Designing a minibinder against the sulfur carrier protein ThiS

The surface we are covering is a hydrophobic patch on ThiS from Bacillaceae, bordered by charged residues and running into the protein's C-terminal tail. Our 79-residue binder meets it mainly with a strand, a loop and a helix. Every structure and binding outcome here is a computed prediction, and none has been measured.

Target sequence: MELLINGDKVEVPDSLTTVTSLLEHFGIDKKVVIVELNQTILEKKAHSETMISDRDKIEIVNFVGGG

Starting binder: PPPPVVVLGEEIIRLGSFVVRFVTEEDPDDGDKYVAVYLEDEDNGEFYELDRLFPLEKYPALIDVMKEILEELAEERRQ

Structure prediction before any mutation:
Amino acid sequence: MELLINGDKVEVPDSLTTVTSLLEHFGIDKKVVIVELNQTILEKKAHSETMISDRDKIEIVNFVGGG
Amino acid sequence: PPPPVVVLGEEIIRLGSFVVRFVTEEDPDDGDKYVAVYLEDEDNGEFYELDRLFPLEKYPALIDVMKEILEELAEERRQ
């Protein structure tokens, strides 16, 4: 399936089902991130229940910096 | 030093050593209001900024998700 992730078109396996599975696919499921799906900020508890579909718009927002 | 953008307000949530700050700002270019999010770990002095501003209308959802993040960070610190 094709997704729009952070403004880029990205092809991912059709076997991915949930937002959690997408984060695991990119190896960022353990990072502190905020996920916005189709302009909706998702609660973290919803990641495992929220399905992704072809052409979904996803913003993955990171914390940057360091002390 | 140049002044920061216009800060309209600040809210803080805290759990354990972790502090989240929500700063409402006005963009001088378009006059729209945004929320900047900062995360601090007081135990090790680490400080982070969310790499994107959110429109103010997203503020309630942003508070909710950051509370979940705080709960997870505090739980992981204990493990």
């Amino acid at each position: 399936m094709e997704l729009l992730i952070n403004g880029d078109k990205v092809e991912v396996p059709d076997s991915l089902t949930t937002v959690t599975s997408l984060l695991e696919h990119f190896g960022i499921d353990k990072k502190v991130v905020i996920v916005e799906l189709n302009q909706t900020i998702l609660e973290k508890k919803a990641h495992s229940e929220t399905m992704i579909s072809d052409r979904d718009k996803i913003e993955i927002v990171n914390f940057v910096g360091g002390g | 030093p140049p002044p920061p953008v216009v800060v309209l307000g600040e809210e803080i949530i805290r759990l354990g050593s972790f502090v989240v700050r929500f700063v409402t700002e006005e963009d001088p270019d378009d006059g729209d209001k945004y929320v900047a999010v900062y995360l601090e770990d007081e135990d090790n002095g680490e400080f982070y900024e969310l790499d994107r501003l959110f429109p103010l209308e997203k503020y309630p959802a942003l508070i909710d998700v950051m509370k979940e993040i705080l709960e997870e960070l505090a739980e992981e610190r204990r493990q």

At the outset, the binder's fourth strand pairs backbone to backbone with the target's tail, while binder L50, F54 and several helix residues cover the target's V32, I34, I41, V61 and F63. Substitutions are always in the binder. We compare each mutant with the reference, meaning the best design so far.

1. Of the reference and the L62Y, E68W, I69F mutant, the better predicted binder is the reference, by far. W68 lacks the glutamate's hydrogen bonds to the backbone of target K44 and K45, and F69 shifts from target K44 toward V33 and F63. Binder F54 also loses target I41 and V61, so the added bulk may be unseating the core.

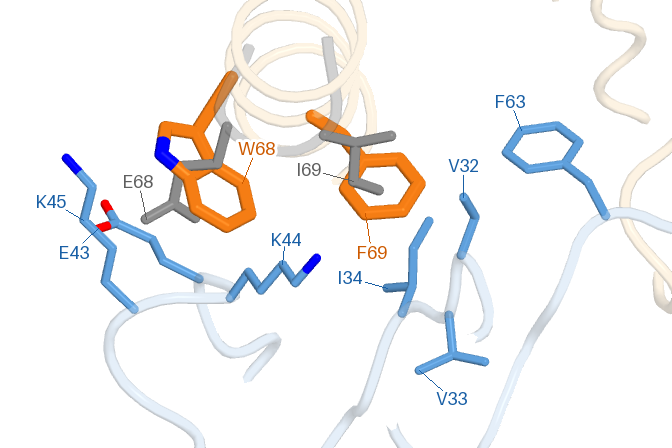
E68W and I69F near target V32, K44 and F63, with old side chains gray, new ones orange and target residues blue. Only one of the repeated predictions is pictured each time, with dashes for its possible hydrogen bonds; some don't hold up in repeat predictions, and the text doesn't count them.

2. The E46K, L62W, I69K mutant should bind much less avidly than the reference. It has no reliable predicted pose. L62 and I69 normally cover target I41 and V32, so crowding or a partly buried charge could be responsible.

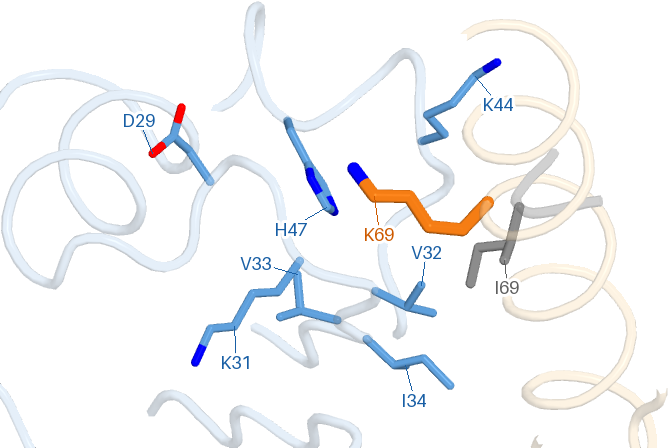
I69K near target K31, V32 and K44.

3. Here we examine N44T, F47E and E49R. Predicted binding is essentially unaffected. Binder position 44 makes no steady contact either way, and E47 only grazes the tail where F47 hydrogen-bonded to target G66. R49 keeps the backbone bond to target V64, which may explain why reversing its charge is tolerated.

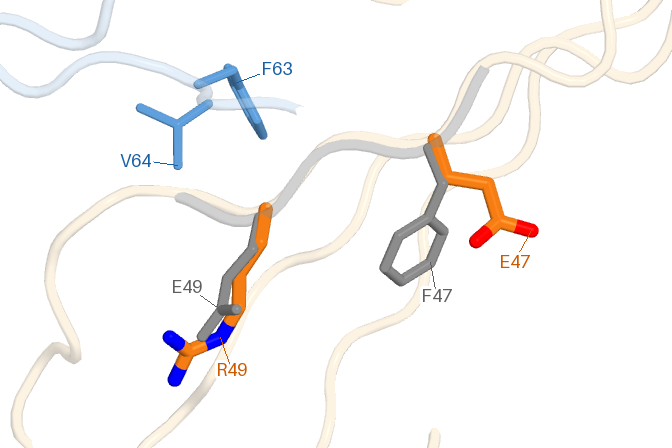
F47E and E49R beside target F63 and V64.

4. Between the reference and Y48W, neither is clearly the better predicted binder. Tryptophan retains the tyrosine's contacts with target F63 and V64 and extends to G65 and G66. Covering more of the tail brings no evident gain, and we keep tyrosine.

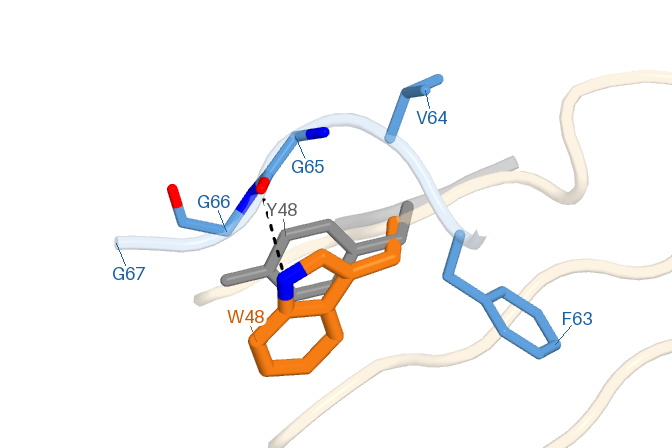
Y48W along target F63 through G67.

5. The L50N, D51G, A61E mutant should bind far more weakly than the reference. N50 no longer reaches target I34, and G51 gives up target N62 and V64, although E61 adds a hydrogen bond to the backbone of target I41. A polar residue in the patch and a more flexible loop are both plausible costs.

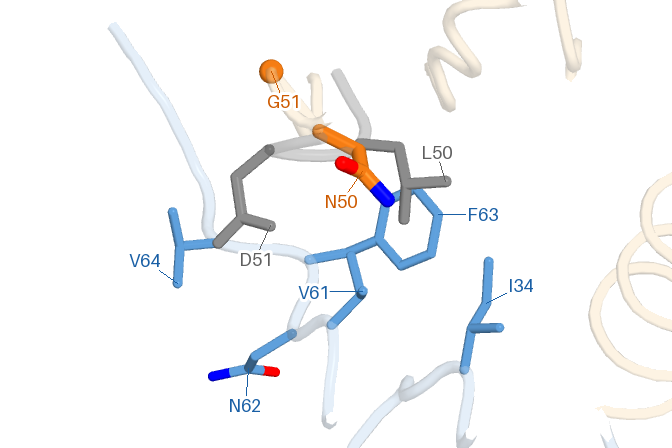
L50N and D51G near target I34, V61, N62 and F63.

6. Now consider I69Y. Predicted binding is enhanced, and this mutant becomes the reference. Tyrosine still rests on target V32 and K44, and adds a hydrogen bond to the backbone of target V33. Binder F54 and L62 gain target I34, and binder L73 gains target V32, though binder D51 loses some contact with target N62. The ring and hydroxyl together seem to seat the helix better.

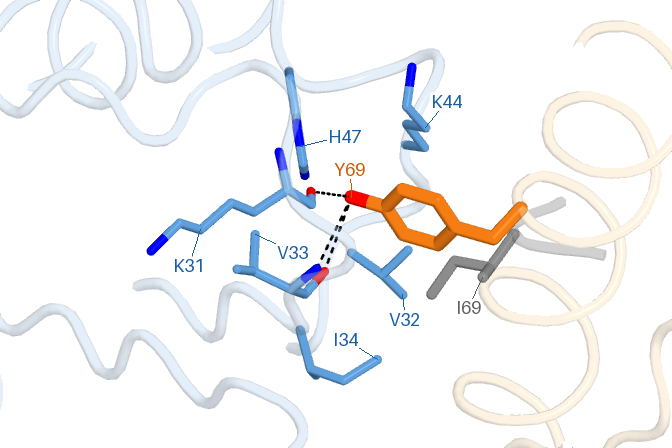
I69Y among target V32, V33 and K44.

7. Of the reference and the E46R, F47V mutant, the mutant is predicted to bind better, so we carry both substitutions forward. In the reference, E46 has no steady contact and F47 now merely brushes the tail. R46 lies against target G66 and hydrogen-bonds to its backbone, while V47 restores the backbone pairing there. A better-held tail is the likely benefit, but we cannot divide the credit.

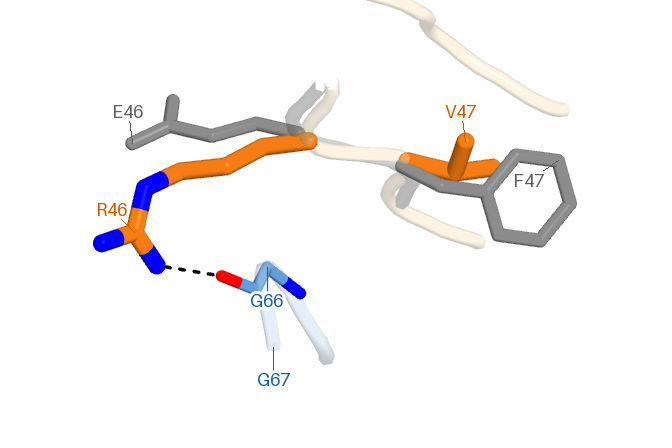
E46R and F47V beside target G66 and G67.

8. The L50K mutant should bind much less avidly than the reference. Leucine touches target I34, V61 and F63, whereas lysine keeps only F63. Binder R46 and D51 also lose their hydrogen bonds to the tail. This single substitution suggests that the middle of the patch has no place for a charge.

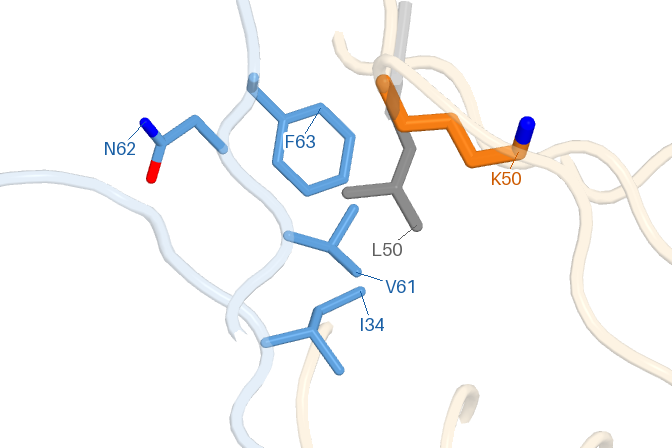
L50K near target I34, V61 and F63.

9. Next we examine F54K with E72D. Predicted binding is sharply diminished, and no dependable pose emerges. F54 had covered target I34, I41 and V61, a poor setting for lysine. The shorter aspartate might also strain the salt bridge that E72 makes with target K44.

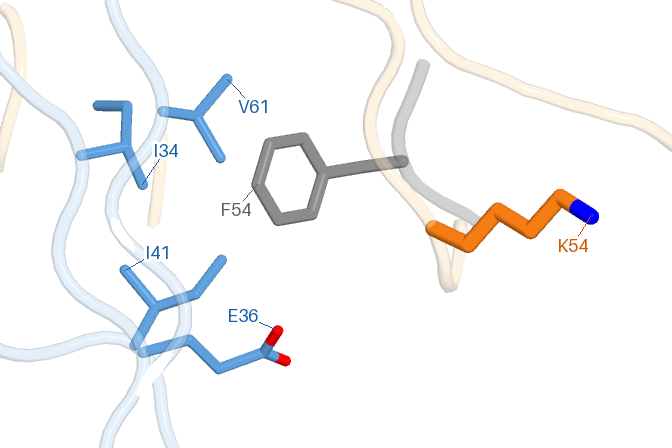
F54K, laid onto the earlier design's pose, near target I34, I41 and V61.

10. Between the reference and the E49W, F54S mutant, the prediction strongly favors the reference. The mutant cannot be placed with confidence. Position 49 binds through its backbone and has already accepted arginine, so I suspect the small, polar serine leaves the hydrophobic patch exposed, though tryptophan may contribute.

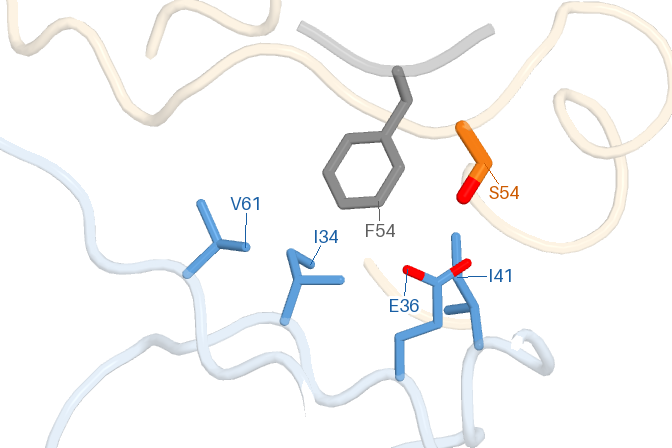
F54S, laid onto the earlier design's pose, near target I34, I41 and V61.

11. The F54L, Y69E mutant should bind far less tightly than the reference. L54 only skims target I41 and V61. E69 gains a salt bridge with target K44 but loses the hydrogen bond to target V33. Apparently the new charge pair cannot make up for removing both aromatic rings.

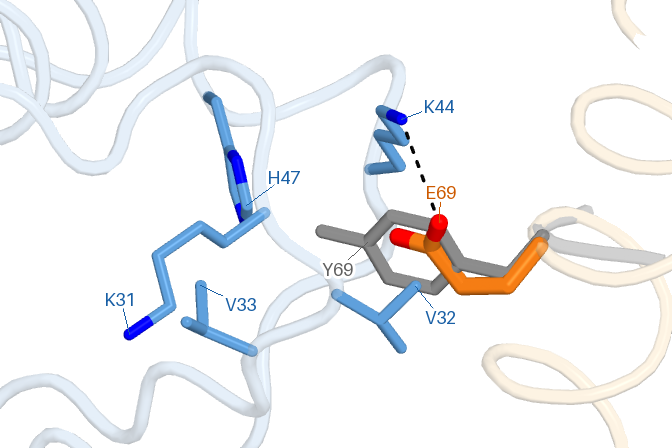
Y69E near target V32, V33 and K44.

12. Here the substitutions are R52Q and L62N. Predicted binding falls steeply, leaving no trustworthy pose. Glutamine cannot reproduce the arginine's salt bridge with target E59, and asparagine is a polar replacement for a leucine lying on target I34 and I41. Either could account for the drop.

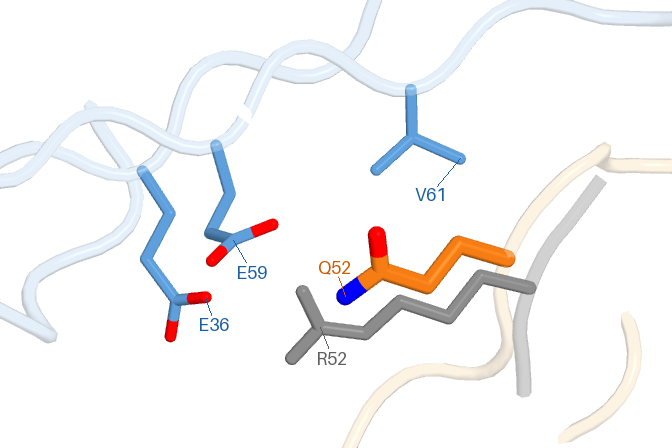
R52Q, laid onto the earlier design's pose, near target E36, E59 and V61.

13. Of the reference and the L39W, Y48N, Y69D mutant, the reference is much the better predicted binder. The mutant's position is uncertain. Binder L39 and Y48 both lean on target F63, and Y69 covers target V32, so several hydrophobic contacts are probably disturbed at once.

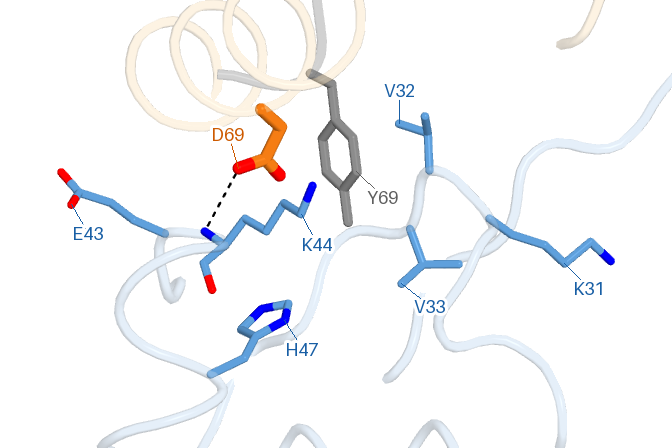
Y69D near target V32, V33 and K44.

14. The D64W, E68K mutant should bind much more weakly than the reference. Both original acids sit close to target E43, and W64 replaces its share of that repulsion with a hydrogen bond and packing. K68, however, hardly touches E43 and abandons the backbone of target K44 and K45. Those lost hydrogen bonds may matter more than the nearby like charges.

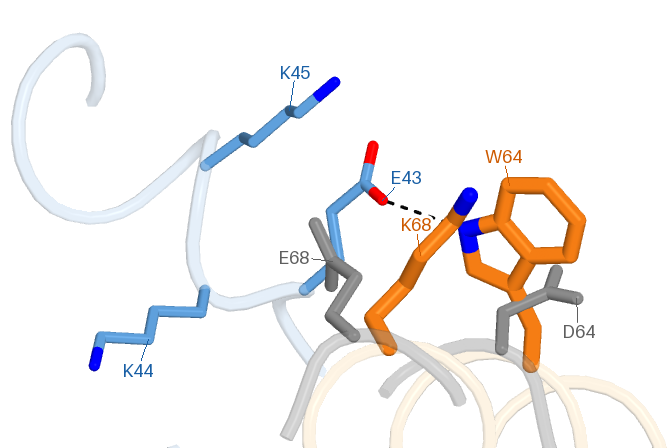
D64W and E68K facing target E43, K44 and K45.

15. Now take L50Y with D64H. Predicted binding is greatly diminished. Y50 spreads onto target V32, V33 and N62, and H64 hydrogen-bonds to target E43. Yet binder V37, Y48 and V65 lose target F63, V64 and I34, respectively. The larger ring may gain its contacts by displacing its neighbors.

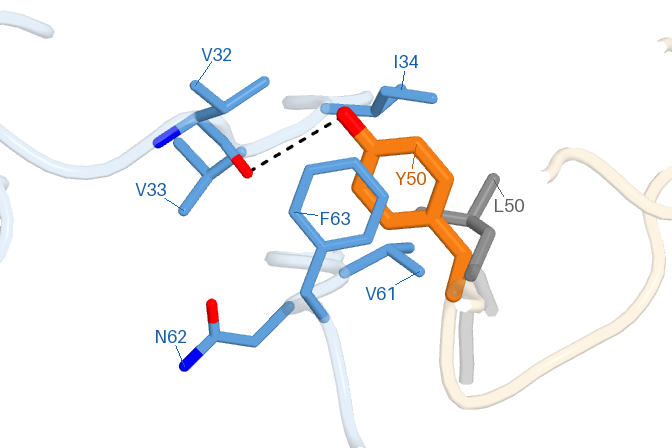
L50Y among target V32, I34, V61 and F63.

16. Between the reference and the A61T, Y69K, E72I mutant, the reference should be the stronger binder by a wide margin. T61 stays on target I41. K69 preserves the hydrogen bond to target V33 but leaves target K44, and I72 cannot form the salt bridge to that lysine. Keeping the V33 bond is evidently insufficient here.

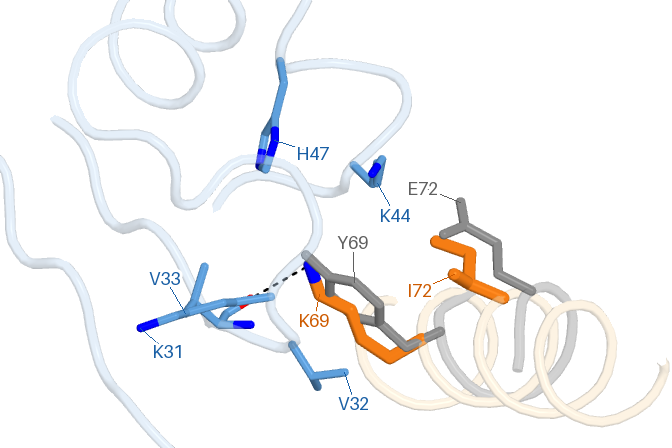
Y69K and E72I near target V32, V33 and K44.

17. The E49D, Y69F, L73F mutant should bind far less avidly than the reference. D49 and F73 keep their predecessors' contacts with target V64 and V32. F69 still packs but has no hydroxyl for the backbone of target V33, and binder R46 releases target G66. That fits a role for the hydroxyl without isolating it.

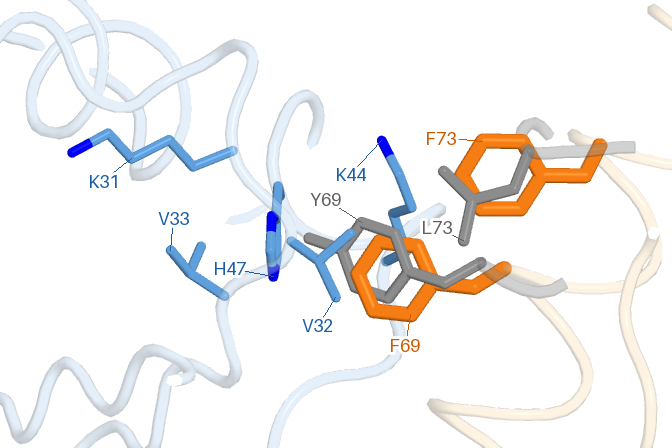
Y69F and L73F near target V32, V33 and K44.

18. Here we examine D51A alone. Predicted binding is severely reduced, with no credible pose. D51 touches target V64 and pairs with target N62 through its backbone, which alanine could also do, so the contacts hardly explain the size of the loss. Perhaps aspartate holds the binder's loop in shape.

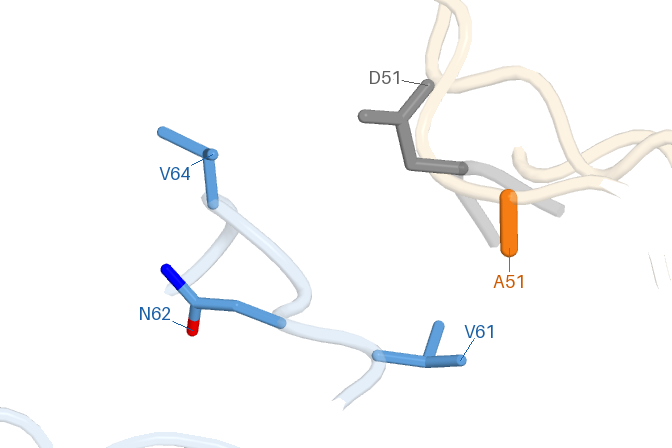
D51A beside target V61, N62 and V64.

19. Of the reference and the V5Y, D30T, Y59H mutant, the better predicted binder is the mutant, and we keep all three substitutions. None of these positions steadily touches the target, before or after. The contacts therefore offer no explanation, although an effect on the binder's own fold is possible.

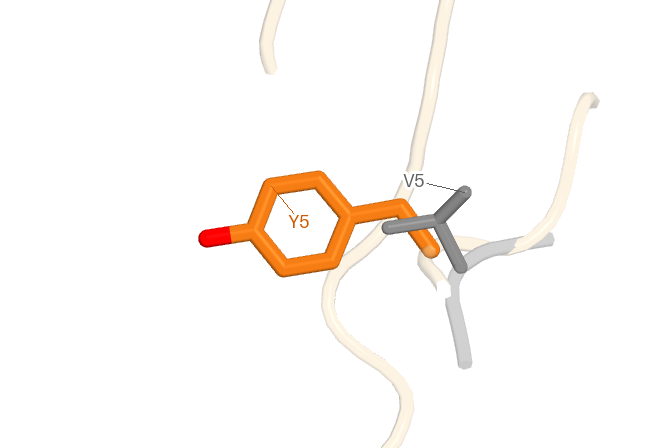
V5Y, with no target residue close enough to be drawn.

The best design overall thus carries V5Y, D30T, E46R, F47V, Y59H and I69Y. It is predicted to bind far better than the starting design, with a confidently modelled interface.

Final binder: PPPPYVVLGEEIIRLGSFVVRFVTEEDPDTGDKYVAVYLEDEDNGRVYELDRLFPLEKHPALIDVMKEYLEELAEERRQ

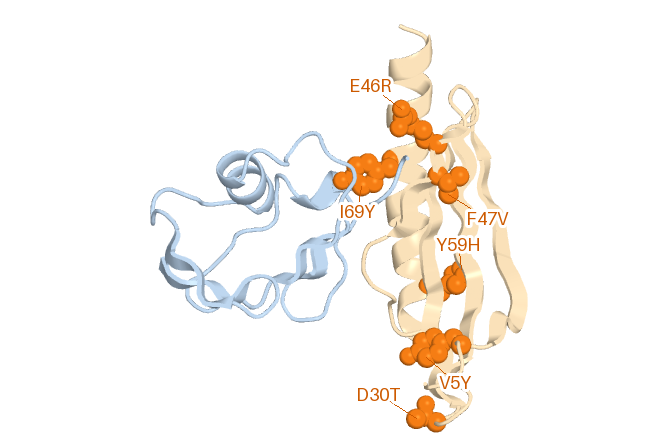
The whole final complex, with the target pale blue, the binder pale orange and side chains that differ from the start as orange spheres.

So what does this target want? The predictions favor a closely fitted hydrophobic center over target I34, I41, V61 and F63, supplied by binder L50, F54 and L62. They favor a strand paired with the target's tail, with D51 at one end and R46 and V47 at the other. Along that strand, position 48 accepts either tyrosine or tryptophan, and position 49 tolerates arginine. At binder position 69 they favor tyrosine, which both covers target V32 and hydrogen-bonds to the backbone of target V33.

Around the rim, the favored design keeps binder R52 and K58 against the target's acidic E59 and E36, and binder E68 and E72 against target K44, though the evidence for R52, E68 and E72 comes from combined substitutions and K58 is untested. The predictions argue against charged or polar residues in the center, against trimming D51, and against extra bulk or new charge pairs that come at the expense of the existing fit.